The target is a DNA alkylation repair protein from Lactobacillus, or possibly one domain of it. The site in question is a mostly helical surface where aromatic and aliphatic side chains lie among charged ones.

Target sequence: MNIETLKKEFSARANEEKANHLAGYMRNQFLFYGLQTPERRAIYHNFLKDEKKKKEVDWKLLDQAWDEEQRELQYFACDYLLAMKKVYCF

The binder was a nanobody of 126 residues, numbered here sequentially along the chain, as is the target.

Starting nanobody: QVQLQESGGGLVMTGGSLRLSCAVSGRKVLFALHAWFRQAPGKEREFVSGMVIAEPGAYSADSVKDRFTISRDKTKNTVYLQMNSLKPEDTAVYYCAAIPFDNVYALRNPGEYDYWGQGTQVTVSS

The predicted pose of the binder on its target:
């Protein structure tokens, strides 16, 4: 999975009403697709399982996700780092 | 490759204000939890204020509630602690800490944090 595929999956499941609710909850500081945590994590659950089997962190993907405007991509970056905890050392 | 570095400490009069900064350098990393802890001489390190990336607010120790505010600037990859109405009992070394995991139950527990800055001294005089 690359950043463009991830964005396509998020966009395909985007929800404007939920996006407005999440933005309001965060005091309108961020943009959202409208994916709450269960929906968001379901999109990349299998990808993270496969990544945990690898010995390398995809830092390019993380950098790209971190730089995106929609908050859910930044939450993905956090979940990715948790999944890869045993692979990286800061 | 990832380092946390505090700045903004110093000597300040009672009633004064300081803003501490915690810069994340090296690898660009989005930490899910950020917190400030402090340690006065002869005392244990204690939680001051913290934030969770997925939540809009912040958590603060009762002793600093309404006086200290944690915030983050994503573009600078920097976390701040705004300290107002400072008192002599706020005198301590202040540490920023972070982990990449979304676990609010870890927020107040220094043993749960993997990444720490070196500390910055805050001294509040009468």
């Amino acid at each position: 999975m690359n950043i463009e595929t991830l964005k396509k999956e998020f966009s395909a499941r985007a929800n404007e009403e939920k996006a407005n609710h999440l933005a309001g909850y965060m005091r309108n500081q961020f943009l959202f697709y409208g994916l709450q945590t269960p929906e968001r994590r379901a999109i990349y659950h299998n990808f993270l399982k496969d990544e945990k089997k690898k010995k390398e962190v995809d830092w390019k993907l993380l950098d790209q996700a971190w730089d995106e405007e929609q908050r859910e991509l930044q939450y993905f970056a956090c979940d990715y780092l948790l999944a890869m905890k045993k692979v990286y050392c800061f | 490759q990832v380092q946390l570095q505090e700045s903004g400490g110093g000597l300040v009069m009672t009633g004064g204000s300081l803003r501490l900064s915690c810069a994340v350098s090296g690898r660009k990393v989005l930490f899910a939890l950020h917190a400030w802890f402090r340690q006065a001489p002869g005392k244990e390190r204690e939680f001051v204020s913290g934030m969770v990336i997925a939540e809009p607010g912040a958590y603060s120790a009762d002793s600093v509630k309404d006086r200290f505010t944690i915030s983050r600037d994503k573009t600078k990859n920097t976390v701040y602690l705004q300290m107002n109405s400072l008192k002599p009992e706020d005198t301590a070394v202040y540490y920023c800490a972070a982990i990449p995991f979304d676990n609010v139950y870890a927020l107040r527990n220094p043993g749960e944090y993997d990444y720490w800055g070196q500390g910055t001294q805050v001294t509040v005089s009468s």

The nanobody began with CDR1 against the target's Trp59 and Trp66, CDR2 near Arg71 and Tyr75, and CDR3 on Leu81, Leu82 and Phe90. Every structure and binding change below comes from computation, and none was measured. Each mutant was built on the best design so far, the current lead, and compared with it.

The first mutant changed Val29 to Ile, Leu30 to Arg and Phe31 to Leu in CDR1, and it underperformed in silico. Leu30 had rested on the target's Trp66, Gln74 and Cys78, while its two neighbors only grazed the surface. A charge may have suited that largely nonpolar spot poorly, but the mutant had no reliable pose, and the three effects could not be separated.

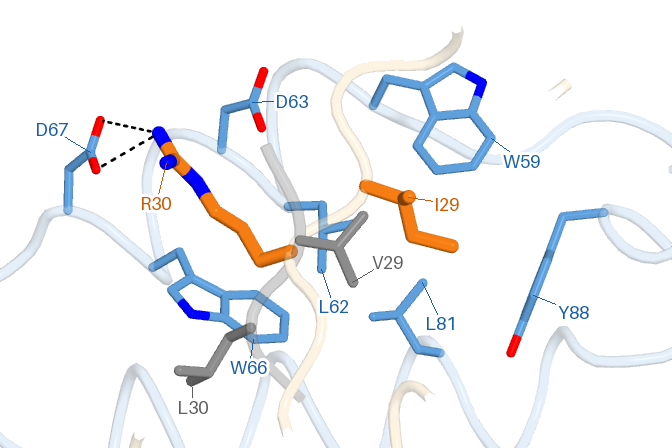
Leu30 to Arg and Val29 to Ile near the target's Asp63, Trp66 and Leu81, with old side chains gray, new ones orange and target residues blue. Throughout, dashed lines are the polar contacts of just the one model drawn; only those that persist from model to model count as bonds in the text.

With Pro100 to Leu in CDR3, predicted affinity was lower. The proline had packed against the target's Leu81, and the mutant could not be placed with confidence. Leucine is also hydrophobic, so the loss may reflect the way proline's ring restrains the loop backbone.

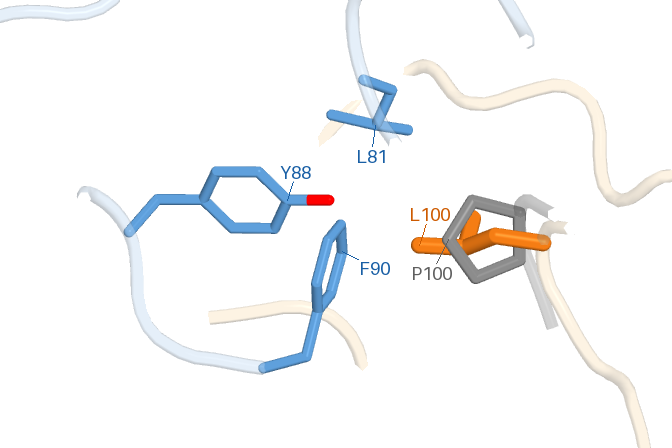
Pro100 to Leu beside the target's Leu81, Tyr88 and Phe90.

Computed binding went down when Arg27 to Phe and Phe31 to Ile in CDR1 were combined with Phe101 to Glu in CDR3. The binder's Arg27 had lain against the target's Trp59, and Phe101 against Leu82. A carboxylate is an unlikely partner for leucine, though no dependable pose emerged to show which substitution mattered.

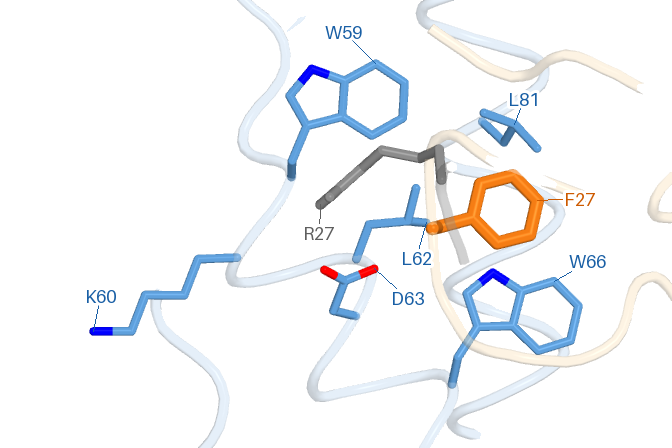
Arg27 to Phe near the target's Trp59, Asp63 and Trp66.

Phe101 to Tyr, on its own, made predicted binding stronger, and this mutant became the current lead. Both rings packed on the target's Leu82. Tyrosine adds a hydroxyl while keeping the aromatic surface, but the unchanged contact did not explain the gain.

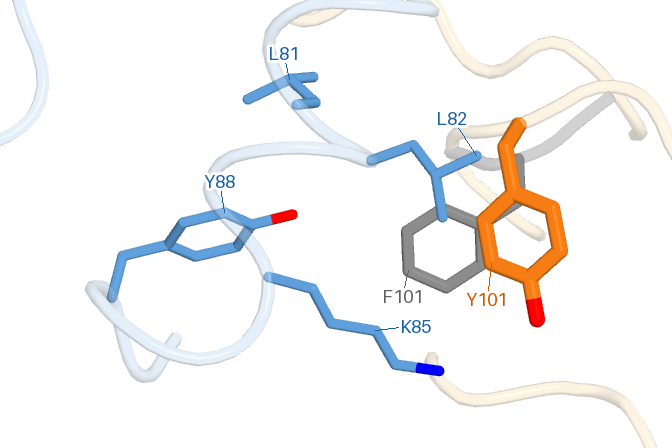
Phe101 to Tyr with the target's Leu81, Leu82, Lys85 and Tyr88.

A mutant with Pro56 to Asp in CDR2, plus Tyr101 to His and Tyr115 to Ile in CDR3, outperformed the current lead in silico and replaced it. Position 56 traded packing on the target's Tyr25, Met26 and Arg27 for a salt bridge with Arg71. His101 stayed on Leu82, and position 115 moved from Phe90 to Cys89.

Elsewhere, the binder's Val2 picked up Trp59 and Tyr88, and Lys28 gained a backbone hydrogen bond to Asp63. The binder's Ala32 left Cys78, and Ile53 stopped packing on Arg71 and Tyr75. With so much shifting, no single substitution could take the credit.

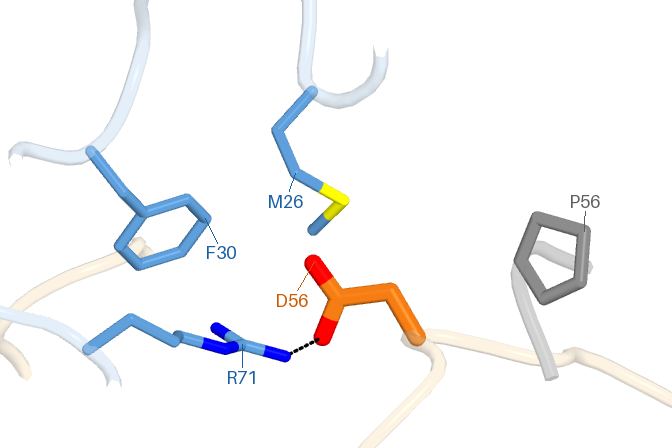
Pro56 to Asp near the target's Met26, Phe30 and Arg71, with the old binder laid onto the new pose.

Leu30 to Met and Phe31 to Tyr in CDR1, together with Glu55 to Tyr in CDR2, made predicted affinity much lower. In the current lead, Leu30 sat on the target's Trp66 and Phe31 on Leu81 and Tyr88, while Glu55 just brushed Arg71. The CDR1 changes were chemically mild, which might indicate a tight fit there, but the mutant's pose was unresolved and Tyr55 could also have been responsible.

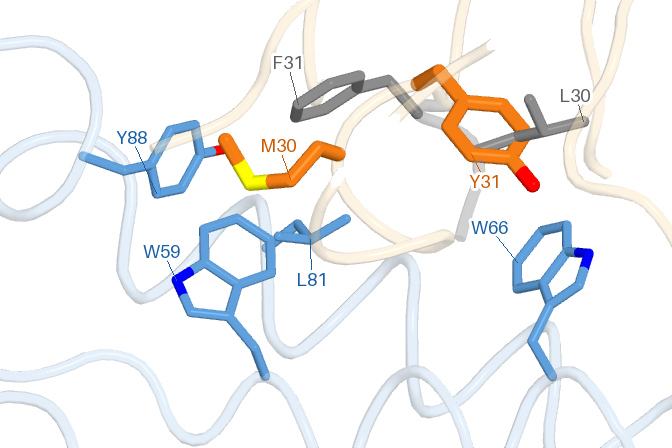
Leu30 to Met and Phe31 to Tyr near the target's Trp66, Leu81 and Tyr88, with the mutant laid onto the earlier pose.

The next mutant carried Val29 to Ala, Asp56 to Trp and Asp114 to Gly, one in each CDR, and computed binding fell sharply. Val29 had packed on the target's Trp66 and Leu81, while Asp56 and Asp114 had formed salt bridges with Arg71 and Lys85, respectively. No reliable pose was found. Trimming a hydrophobic side chain while removing both acids plausibly cost too much at once.

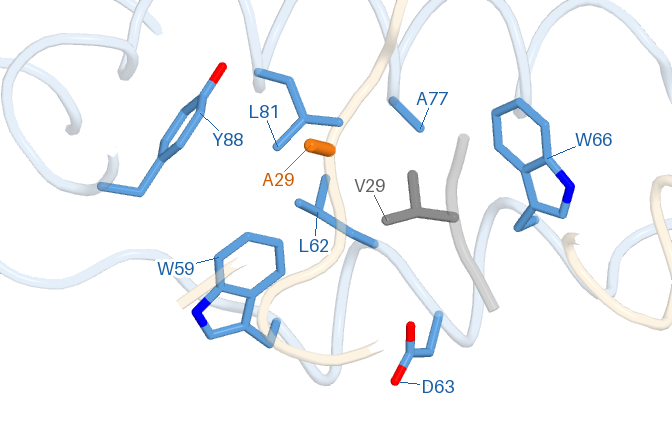
Val29 to Ala near the target's Leu62, Trp66 and Leu81, with the mutant laid onto the earlier pose.

Leu30 to Asp, alone, left predicted binding far weaker, with no trustworthy pose. Leucine had offered a nonpolar surface to the target's Trp66. Aspartate is shorter and costly to strip of water, which probably made it a poor substitute against that ring.

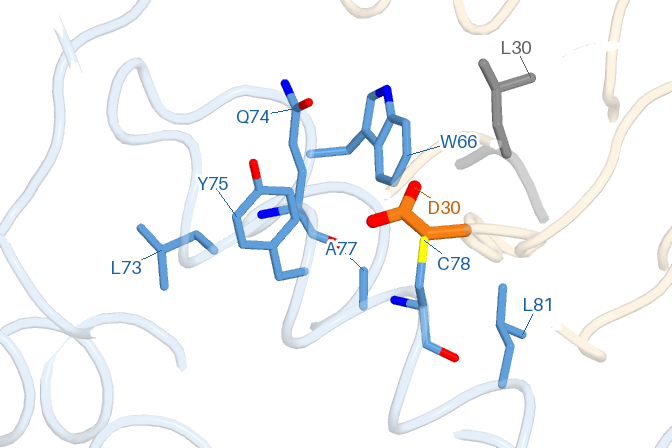
Leu30 to Asp near the target's Trp66, Gln74 and Cys78, with the mutant laid onto the earlier pose.

For Ala54 to Leu in CDR2, predicted affinity was higher, making this the current lead. Alanine had packed only on the target's Tyr75, whereas leucine also reached Trp66, Arg71, Gln74 and Cys78, apparently filling available space. Position 54 kept its backbone hydrogen bond to Arg71 but lost the one to Tyr75. The binder's Ile53 lost its own backbone bond to Arg71, and Val29 gained one to Asp63.

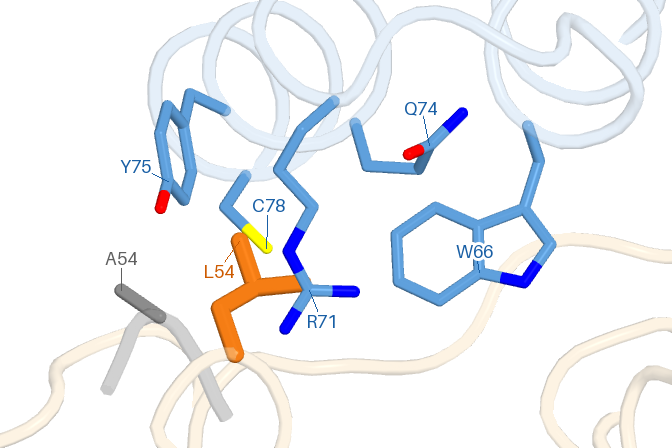
Ala54 to Leu among the target's Trp66, Arg71, Gln74, Tyr75 and Cys78.

Changing that Leu54 to Gln underperformed by a wide margin in silico. The mutant could not be positioned confidently. Glutamine is roughly leucine's size, so its polar amide was the likely problem in the patch formed around the target's Trp66, Tyr75 and Cys78.

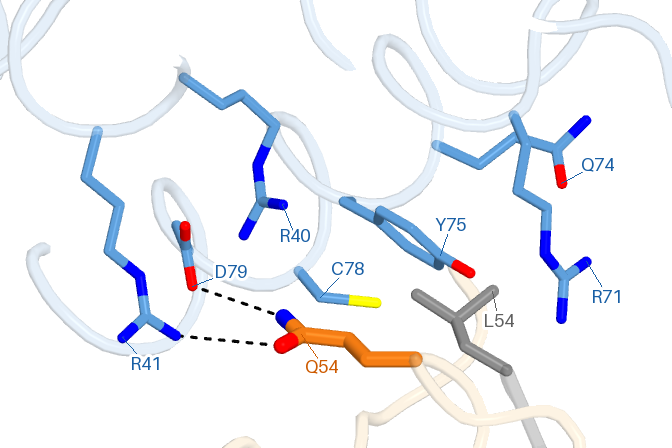
Leu54 to Gln near the target's Arg71, Gln74, Tyr75 and Cys78.

Gly57 to Gln in CDR2 left computed binding about the same, and the current lead was kept. Neither residue made a lasting contact with the target. The binder's Ala32 regained Cys78 and its framework Lys76 formed a hydrogen bond to the backbone of Trp66, with no clear net benefit.

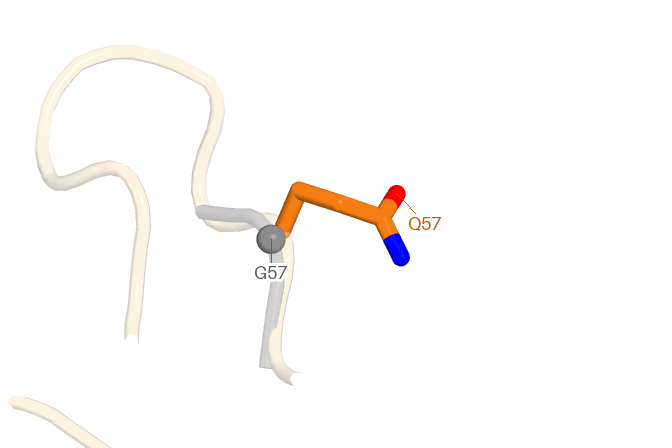
Gly57 to Gln, with no target residue close enough to be drawn.

When Lys28 to Thr, Phe31 to Leu and Leu54 to Ile were made together, predicted binding was much weaker. Lys28 had formed a salt bridge with the target's Asp67, which threonine cannot do. Leucine lacks the ring that Phe31 laid on Leu81 and Tyr88, and isoleucine branches closer to the backbone than Leu54. Any of these could have contributed, and the pose was too uncertain to tell.

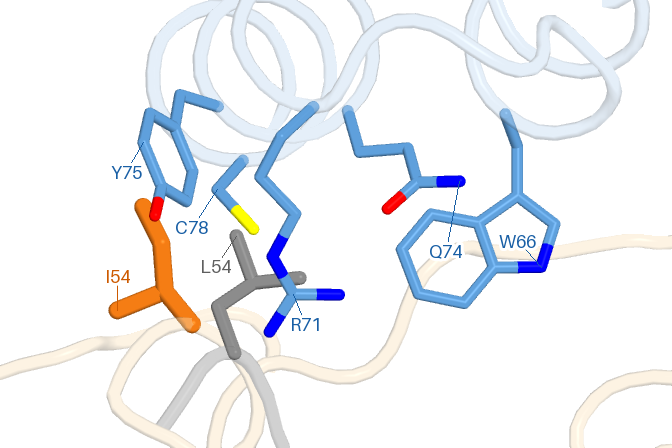
Leu54 to Ile near the target's Trp66, Arg71, Tyr75 and Cys78.

Gly26 to Leu in CDR1, with Phe31 to Tyr and Asp56 to Glu, sent computed binding steeply down. Gly26 had hardly touched the target's Asp63, though glycine can allow turns that leucine resists. Tyrosine added a hydroxyl to the ring that had met Leu81 and Tyr88, and glutamate lengthened the acid that had paired with Arg71. Without a credible pose, the cause stayed open.

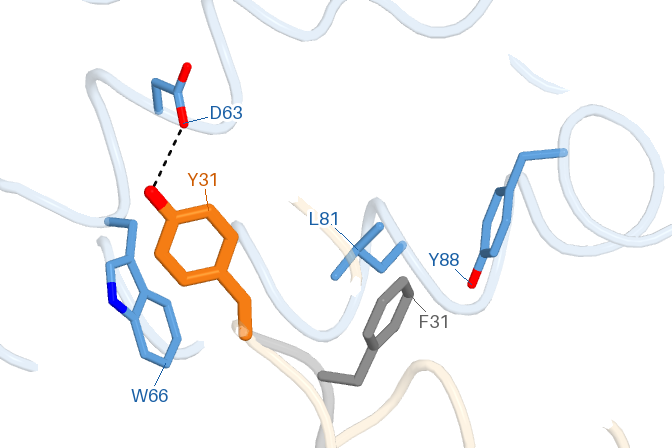
Phe31 to Tyr near the target's Trp66, Leu81 and Tyr88.

Predicted affinity for the combination of Lys28 to Leu, Phe31 to Leu and Ile53 to Asp was far lower. It removed the charge that had paired with the target's Asp67 and the ring that had met Leu81 and Tyr88. It also put an acid where CDR2's Ile53 had packed on Trp66. Each was a plausible liability, but no firm pose distinguished them.

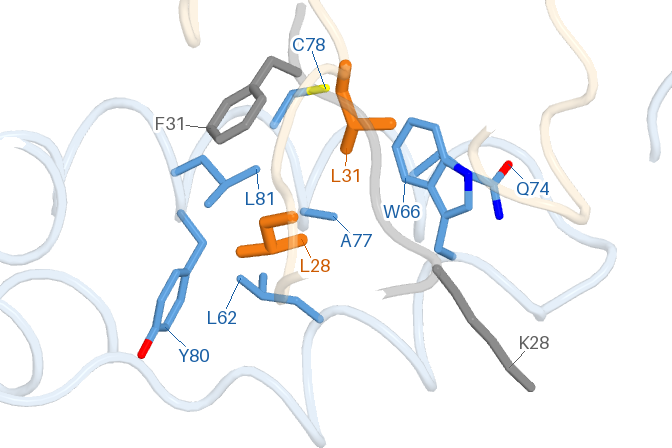
Lys28 to Leu and Phe31 to Leu near the target's Trp66, Cys78 and Leu81, with the mutant laid onto the earlier pose.

A mutant bearing Arg27 to Trp, Lys28 to Arg and Ile115 to Phe greatly underperformed in silico. The binder's Arg27 had packed on the target's Trp59 and formed a salt bridge with Asp63, and tryptophan could at best keep the packing. The other substitutions enlarged the residues that had met Asp67 and Cys89. Lost charge or crowding might explain the drop, though the pose was unreliable.

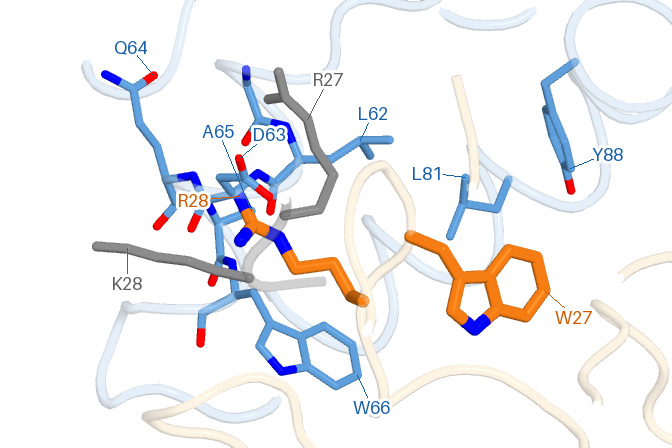
Lys28 to Arg and Arg27 to Trp near the target's Leu62, Asp63 and Trp66, with the mutant laid onto the earlier pose.

Leu30 to Arg, this time by itself, made predicted binding far weaker. The arginine still packed on the target's Trp66, and it added salt bridges with Asp63 and Asp67 and a hydrogen bond to Asp63's backbone. In CDR3, Pro100 gained Leu81 and Ile115 gained Tyr88. However, the binder's Arg27 lost its salt bridge with Asp63, and Lys28 lost its packing and backbone bond there. The new charge seems to have competed with its neighbors for the same partner.

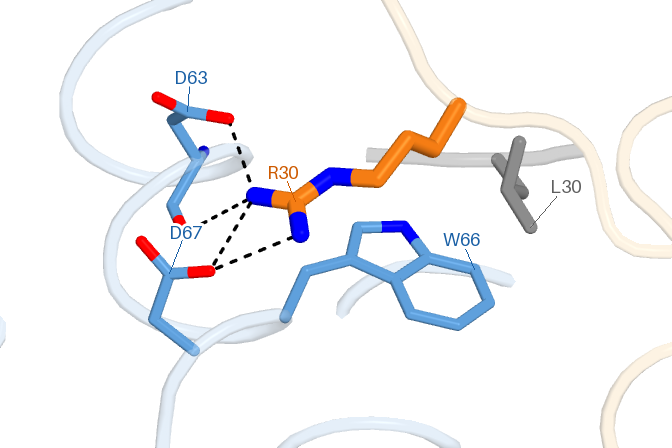
Leu30 to Arg with the target's Asp63, Trp66 and Asp67.

With Leu30 to Gly, computed binding dropped a long way, and no dependable pose was found. Glycine has no side chain to lay on the target's Trp66 and may also loosen the loop. Together with the aspartate and arginine results, this suggested that the position needed uncharged, nonpolar bulk.

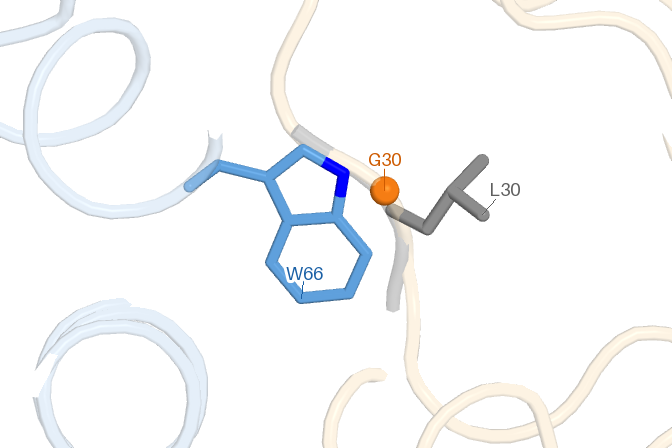
Leu30 to Gly beside the target's Trp66.

Leu54 to Ala, Asp56 to Pro and Gly57 to Gln together gave higher predicted affinity, and the mutant became the current lead. Ala54 packed only on the target's Tyr75, but neighboring Ile53 regained its packing and backbone hydrogen bond with Arg71, and Ala32 returned to Cys78. Pro56 exchanged the Arg71 salt bridge for packing on the target's Tyr25, Met26 and Arg27, the last of which Gln57 grazed. The binder's Lys28 lost a backbone bond to Trp66.

Ile53 now covered the patch that Leu54 had occupied, so leucine's earlier advantage may have depended on the surrounding loop. The individual contributions were not separated.

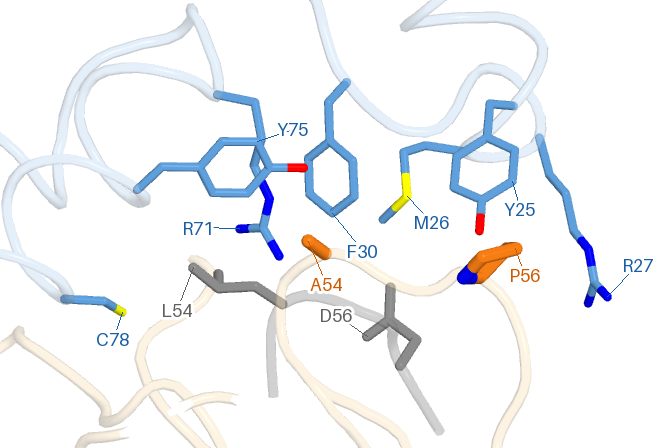
Leu54 to Ala and Asp56 to Pro near the target's Tyr25, Met26, Arg27, Arg71 and Tyr75.

That mutant was the best overall, with a confidently modelled interface and far stronger predicted binding than the starting nanobody. Positions 54 and 56 had returned to their original residues, leaving Gly57 to Gln, Phe101 to His and Tyr115 to Ile as the net changes.

Final nanobody: QVQLQESGGGLVMTGGSLRLSCAVSGRKVLFALHAWFRQAPGKEREFVSGMVIAEPQAYSADSVKDRFTISRDKTKNTVYLQMNSLKPEDTAVYYCAAIPHDNVYALRNPGEYDIWGQGTQVTVSS

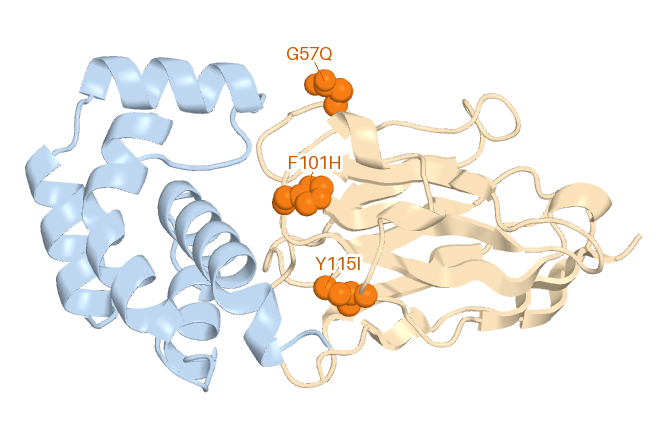
The final complex, with the target pale blue, the binder pale orange and the side chains that differ from the start as orange spheres.

For this target, the predictions favored a CDR1 that matched both the acidic and the hydrophobic parts of the site. The binder's Arg27 and Lys28 paired with the target's Asp63 and Asp67, while Val29, Leu30 and Phe31 covered the surface around Trp66, Leu81 and Tyr88. The evidence was clearest for leucine at position 30, since the other CDR1 positions were changed only in combinations.

In CDR2, the predictions favored an aliphatic side chain at position 53 or 54 against the target's Trp66, Tyr75 and Cys78, a backbone hydrogen bond to Arg71 and, in the best design, proline at 56. In CDR3, they favored Pro100 and a ring with a polar group at 101 against Leu82, with Asp114 facing Lys85 and Ile115 on Cys89. They argued against a charge or glycine at position 30, glutamine at 54, leucine at 100, and new salt bridges that come at the expense of existing ones.